Target: DNA mismatch repair protein MutT from Bacillales

Target sequence: MSKKSKTIIVAVKGVILYQGRILLIKRAAADSAGAGSWECAGGKIEFGESLEAALEREILEETGLAVTTKRILYAVTLLTDPARQVVIITYLCGALRDEVQLSEEHTDYRWCTVSDMNALLPPQIIADFTEHGIFELEGLLQ

Starting minibinder: METVKERFLRIAIQIYRENGVKDAEEEVEKLWERLKDDEDNMAPMSDDELYETLSEIFNNLPYLDI

Folding the sequences together gives this model.
């Protein structure tokens, strides 16, 4: 049997800010590890797609929000499987409205203060946000 | 003598229990079903290499479905 090829995948995530709160969305429960976790909206880029276009597309699909992509906050790389490496590029995004309509991939959403995010996010995401100064963003409510 | 699956389960259960996961055996079986197509990539790893790789994957579970 042939080995599964090693791959590198690029994903984009949005820290979406509206009136001092950041949007988190909750993954739908499924028979997979990581189901039910709170996260930022985003997803994999497609071949030929720019990073900002991919992010705006994913956010629109997942939340119904049209956002403005503002700047890169940080990037990390990690393994999700022995043959799969993911590069995650996280952007600051601004929303003009807070009306969210989730796709079937997510079951809940919340416009979070810092306190809310610390209560909802998984430990690895809290660690990433702490390391990269996300909780210190200007105008963010405590 | 140990199959790749048996070695995976042994090492993954250790990781899950070290991290306080309730129902570790059930959760590790779910992880195997997700990763089993990588069996040939796991087979040549030493126990230490597999432990390090599975520890990283465990820590990245919130990102798993990207």
């Amino acid at each position: 049997m042939s080995k599964k090829s090693k791959t590198i995948i690029v994903a984009v995530k949005g820290v979406i800010l509206y009136q001092g709160r950041i949007l988190l969305i909750k993954r739908a429960a499924a028979d997979s590890a990581g189901a039910g976790s709170w996260e930022c909206a985003g997803g994999k880029i497609e071949f030929g797609e720019s990073l900002e276009a991919a992010l705006e597309r994913e956010i629109l699909e997942e939340t119904g929000l049209a956002v403005t992509t503002k700047r890169i906050l940080y990037a990390v790389t990690l393994l999700t499987d022995p043959a799969r490496q993911v590069v995650i590029i996280t952007y600051l995004c601004g929303a003009l409205r807070d009306e969210v309509q989730l796709s079937e991939e997510h079951t809940d959403y919340r416009w979070c203060t810092v306190s809310d995010m610390n209560a909802l996010l998984p430990p690895q995401i809290i660690a990433d946000f702490t390391e990269h100064g996300i909780f210190e963003l200007e105008g963010l409510l405590q | 003598m140990e199959t790749v699956k048996e070695r995976f389960l042994r090492i993954a259960i250790q990781i899950y229990r070290e991290n306080g996961v309730k129902d570790a055996e059930e959760e590790v079986e779910k992880l195997w079903e997700r990763l089993k197509d990588d069996e040939d990539n796991m087979a040549p790893m030493s126990d230490d290499e597999l432990y390090e790789t599975l520890s990283e994957i465990f820590n990245n579970l919130p990102y798993l479905d990207i």

All structures and binding outcomes here were computed, not measured.

## Step 1: N59→R + I66→L

After N59→R + I66→L, the binder showed a predicted gain in affinity over the start and became the current lead. Binder position 59 only grazed target Q124 either way. At the C-terminus, leucine kept target I88 and the backbone hydrogen bond to R84, and traded K13 for A11, G43 and V86. This broader nonpolar packing probably helped, though the step did not separate the two substitutions.

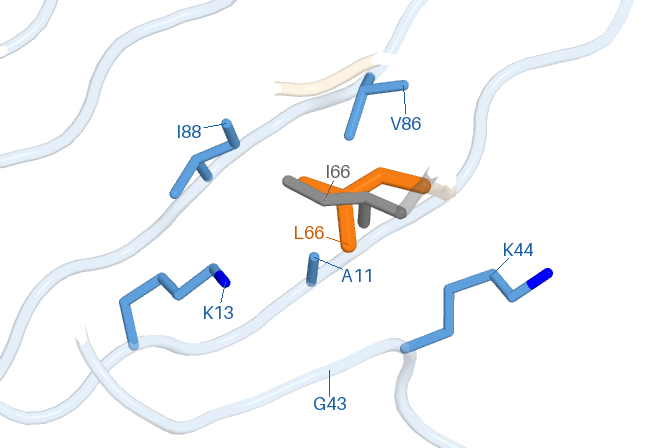
I66→L near target A11, G43, V86 and I88, with the old side chain gray, the new one orange and target residues blue. These views use one predicted model apiece and draw its polar contacts as dashes; the text follows the consensus of the predictions, so the two can differ.

## Step 2: Y63→L

In a word, the prediction for Y63→L was worse. Tyrosine, in the binder's C-terminal loop, had rested against target L78, I88 and I125 and hydrogen-bonded to D128. Leucine, shorter and without a polar group, only brushed the site, apparently offering nothing to replace those interactions.

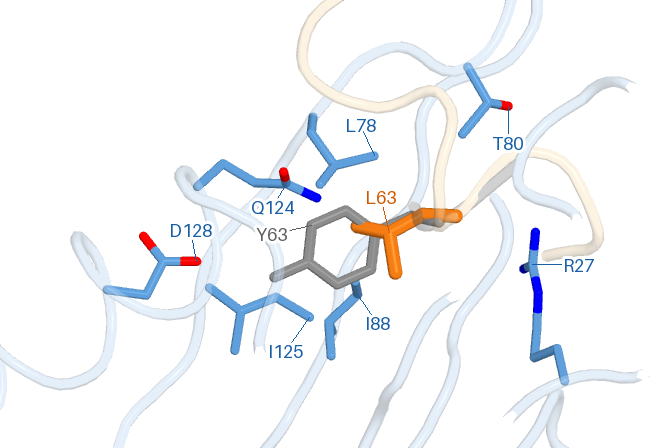
Y63→L among target L78, I88, I125 and D128.

## Step 3: L35→P + D37→A

Following L35→P + D37→A, the modelled complex showed impaired binding. Binder position 35 no longer met target D81 and P82, position 37 lost its faint contact with S2 and K4, and binder N41 lost its hydrogen bond to the K4 backbone. Proline may have distorted helix 2, but its effect was not isolated.

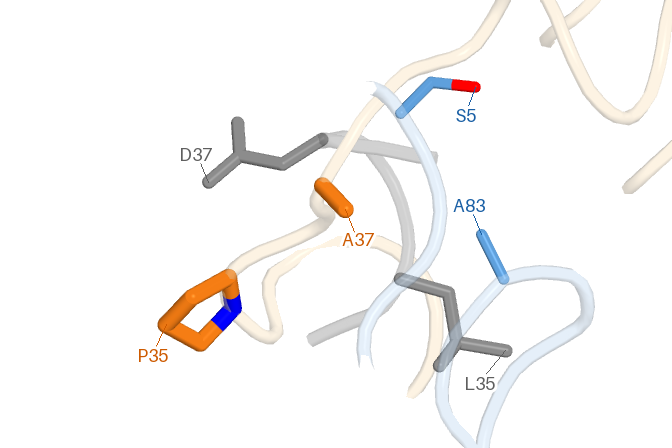
L35→P + D37→A near target S5 and A83, with the old binder laid onto the new pose.

## Step 4: D40→E + Y63→I

Between D40→E + Y63→I and the current lead, predicted binding heavily favored the lead. Binder D40, in helix 3, had lain against target K3, and Y63 against L78, I88 and I125. The variant could not be placed reliably. Step 2 cast suspicion on position 63, without clearing E40.

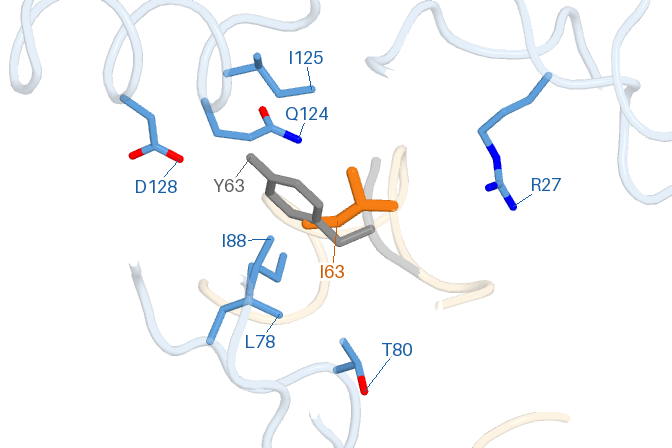
Y63→I among target L78, I88, I125 and D128.

## Step 5: N60→I + L61→R

The N60→I + L61→R variant was expected to bind far less tightly than the current lead, and its placement was uncertain. Isoleucine could not reproduce the side-chain hydrogen bond from binder N60 to the target L79 backbone. Arginine added positive charge where binder L61 had skimmed target R27, A33 and G34. Either could have hurt.

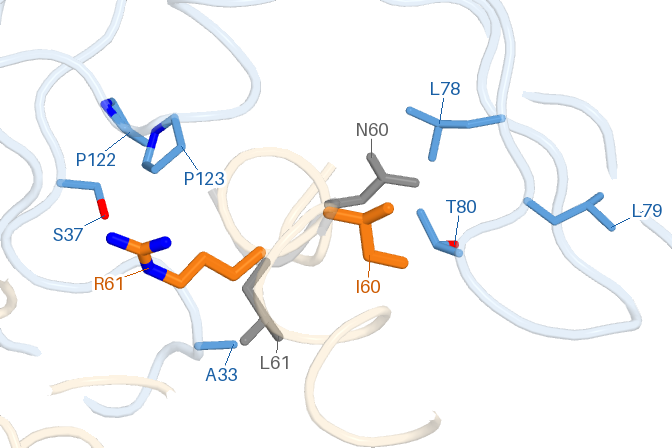
N60→I + L61→R near target A33, L78 and L79.

## Step 6: L35→N

After L35→N, the binder lost predicted affinity. Leucine had sat against target D81 and P82, which asparagine hardly reached, and binder N41 lost contact with target K3. As with proline, the loss suggested that this helix 2 position benefited from a sizeable nonpolar side chain.

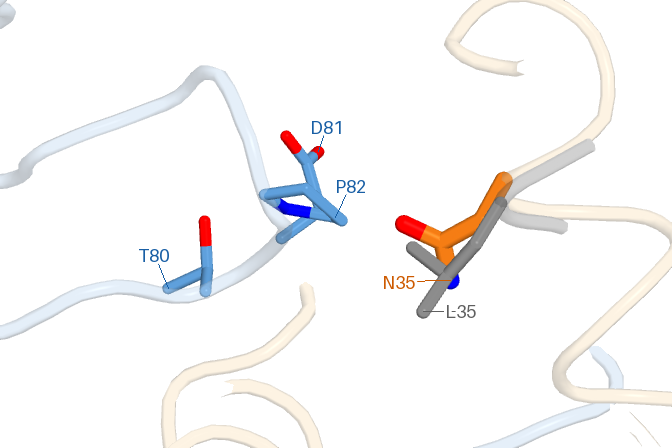
L35→N beside target T80, D81 and P82.

## Step 7: E56→Y + L61→S

The computed verdict on E56→Y + L61→S was much worse. Binder E56, in helix 4, had leaned on target L79 and hydrogen-bonded to its backbone, while L61 had made only glancing contacts. No dependable complex emerged, so the contacts could not show which substitution mattered.

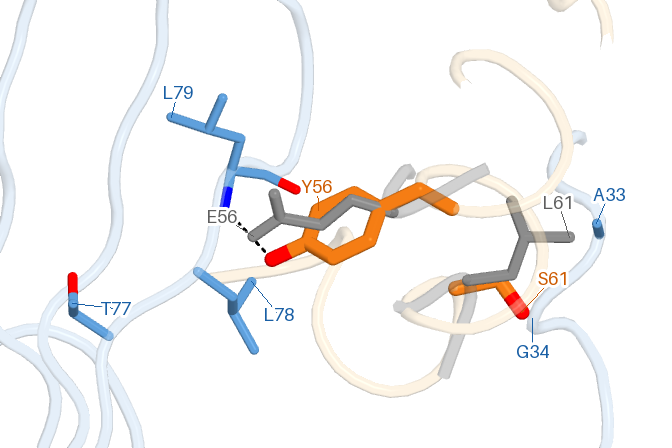
E56→Y + L61→S near target A33, G34 and L79.

## Step 8: L64→M

Following L64→M, the complex showed improved predicted binding, and the variant became the current lead. In the binder's C-terminal loop, leucine had touched target A33, whereas methionine settled against T80. Its flexible, unbranched chain may have fitted that strand more comfortably.

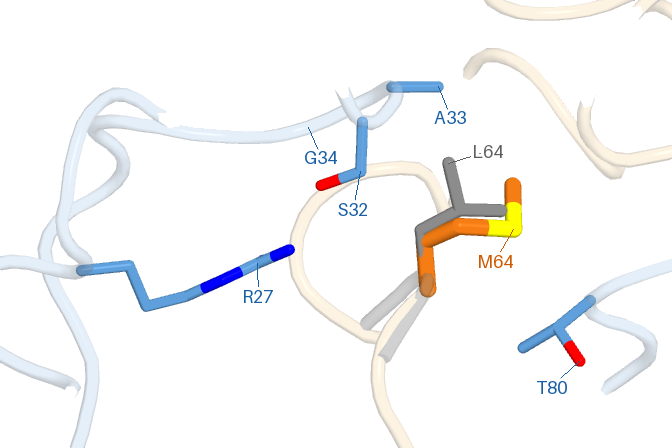
L64→M near target A33 and T80.

## Step 9: Y63→E

Y63→E against the current lead was roughly a tie in predicted binding, and tyrosine stayed. Glutamate kept target I88 but gave up L78, I125 and D128, and binder P62 and M64 also lost packing. A new salt bridge to target K13 plausibly compensated, despite the like charge of nearby E39.

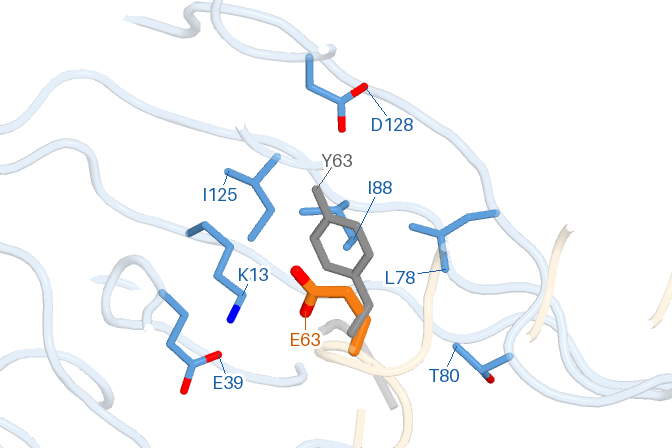
Y63→E near target K13, E39 and I88.

## Step 10: D38→M + D65→Q

The D38→M + D65→Q variant was predicted to bind more tightly and became the current lead. In the loop after binder helix 2, methionine gave up a salt bridge to target K4 but packed against D81, which aspartate had probably repelled. Binder Q65 exchanged a salt bridge with target R27 for hydrogen bonds to both R27 and E39. Neither substitution could be credited alone.

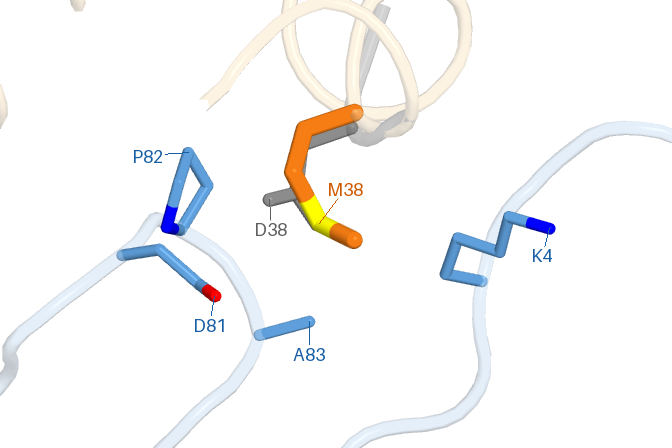
D38→M beside target K4, D81 and P82.

## Step 11: L66→Y

After L66→Y, predicted affinity fell sharply. Tyrosine retained leucine's contacts, reached target K44 and added a hydrogen bond to K13, so the contacts did not explain the loss. The ring may have been too bulky for the site.

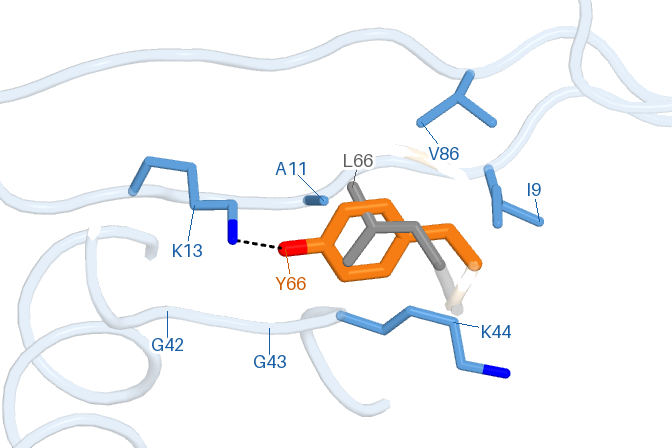
L66→Y among target A11, K13, K44 and V86.

## Step 12: M38→G

Summed up in a word, the forecast for M38→G was neutral, and methionine stayed. Glycine lost target D81 and P82 and scarcely met K4, while binder L35 gained packing on P82. Methionine's bulk therefore seemed dispensable.

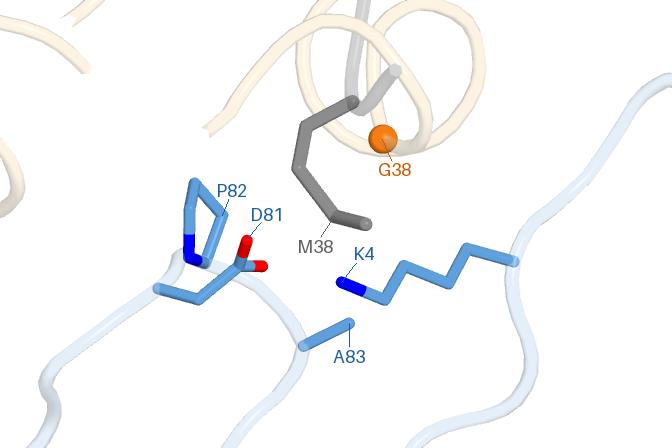
M38→G beside target K4, D81 and P82.

## Step 13: N41→D

Following N41→D, modelled binding was impaired. Asparagine, in binder helix 3, had nestled against target K3 and K4 and hydrogen-bonded to the K4 backbone. Aspartate only grazed K4. Despite the neighboring lysines, an amide able to donate a hydrogen bond appeared more useful than a negative charge.

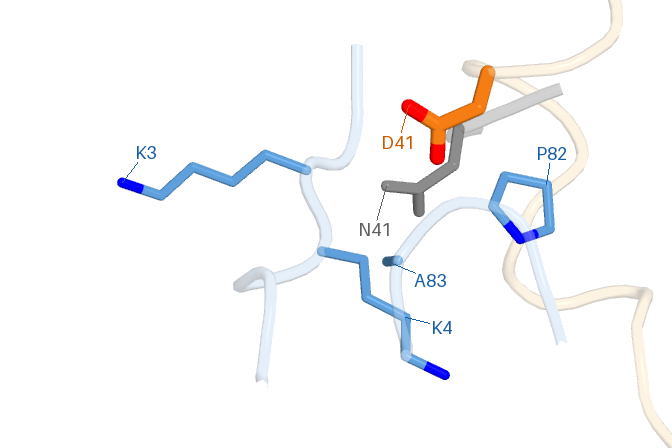
N41→D beside target K3 and K4.

## Step 14: L66→I

L66→I versus the current lead gave the predicted advantage to the lead. Restoring the starting isoleucine kept target A11, K13, I88 and the backbone bond to R84, but lost G43 and V86. This isolated leucine's value and suggested that side-chain branching mattered, since the two residues are the same size.

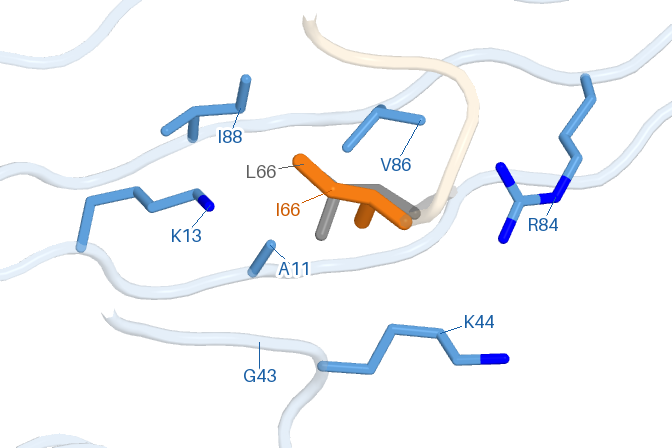
L66→I among target A11, G43, V86 and I88.

## Step 15: N60→Y

Taken alone, N60→Y was expected to tighten binding, and it was carried forward. In binder helix 4, tyrosine kept target L78 and exchanged the L79 backbone bond for packing on Q124 and I125 and a hydrogen bond to D128. Spanning the target's strand and helix apparently outweighed that loss and others at binder E56, I57 and P62.

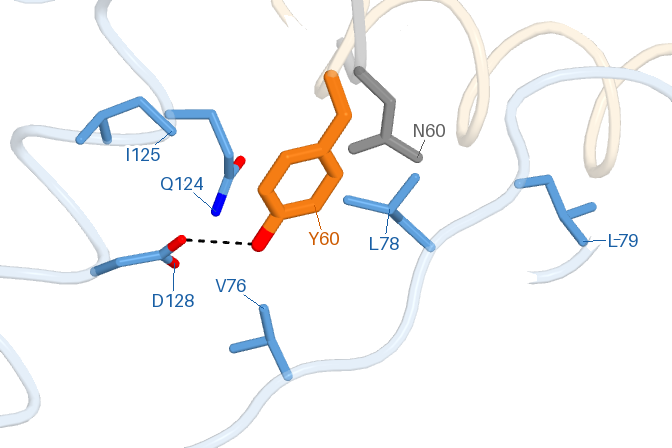
N60→Y near target L78, Q124, I125 and D128.

## Step 16: D37→Y

After D37→Y, the binder showed a large loss of predicted affinity and had no trustworthy placement. The loop aspartate had made only slight contact with target K4, too little to explain the result. It may instead have supported the loop's shape.

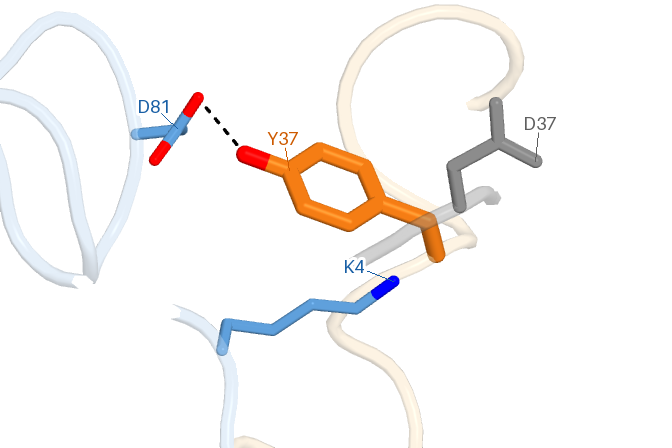
D37→Y near target K4 and D81.

## Step 17: L66→D

Put briefly, the prediction for L66→D was far worse, with no reliable bound arrangement. Leucine had covered target A11, V86 and I88. A short, charged side chain was probably costly to bury against that nonpolar surface.

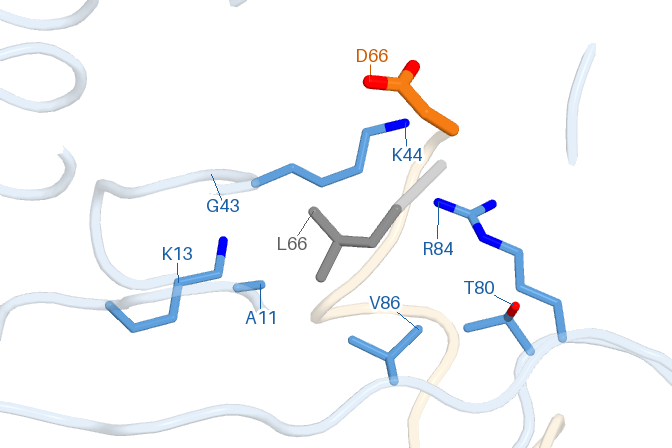
L66→D near target A11, K13 and V86.

## Step 18: M38→S

Following M38→S, computed binding improved, and serine was kept. Methionine had lain across target K4, D81, P82 and A83. Serine retained P82 and hydrogen-bonded to D81, while binder L35, D40 and E56 gained packing. Given glycine's earlier tie, a neutral hydrogen-bond donor seemed to matter more than size.

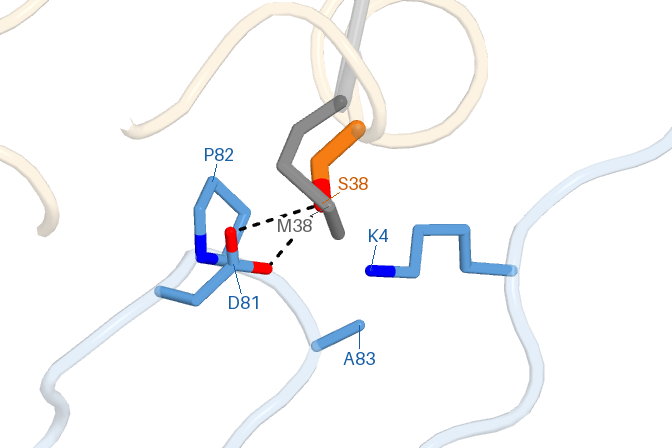
M38→S beside target K4, D81, P82 and A83.

## What the predictions favored

The best design combined S38, R59, Y60, M64, Q65 and L66. It had a confidently modelled interface and was predicted to bind far better than the start.

Final sequence: METVKERFLRIAIQIYRENGVKDAEEEVEKLWERLKDSEDNMAPMSDDELYETLSEIFRYLPYMQL

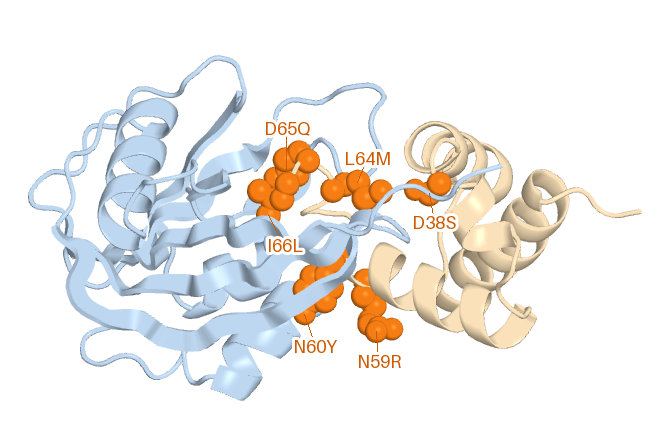
The final complex, with the target pale blue, the binder pale orange and side chains that differ from the start as orange spheres.

At the binder's C-terminal end, the predictions favored leucine at 66 against target A11, V86 and I88, methionine at 64 against T80, and tyrosines at 60 and 63 over L78 and I125. Glutamate was tolerated at 63, where it paired with target K13. Binder Q65 bridged target R27 and E39 but, like R59, was never tested alone.

Around target K4, D81 and P82, they favored nonpolar leucine at binder position 35 and neutral hydrogen-bonding side chains at 38 and 41, namely serine and asparagine.

They disfavored isoleucine, tyrosine or aspartate at 66, leucine at 63, asparagine at 35, aspartate at 41 and tyrosine at 37. Binder P35, A37, E40, Y56, I60, R61, S61 and I63 lost only in pairs, so they warranted caution without individual blame.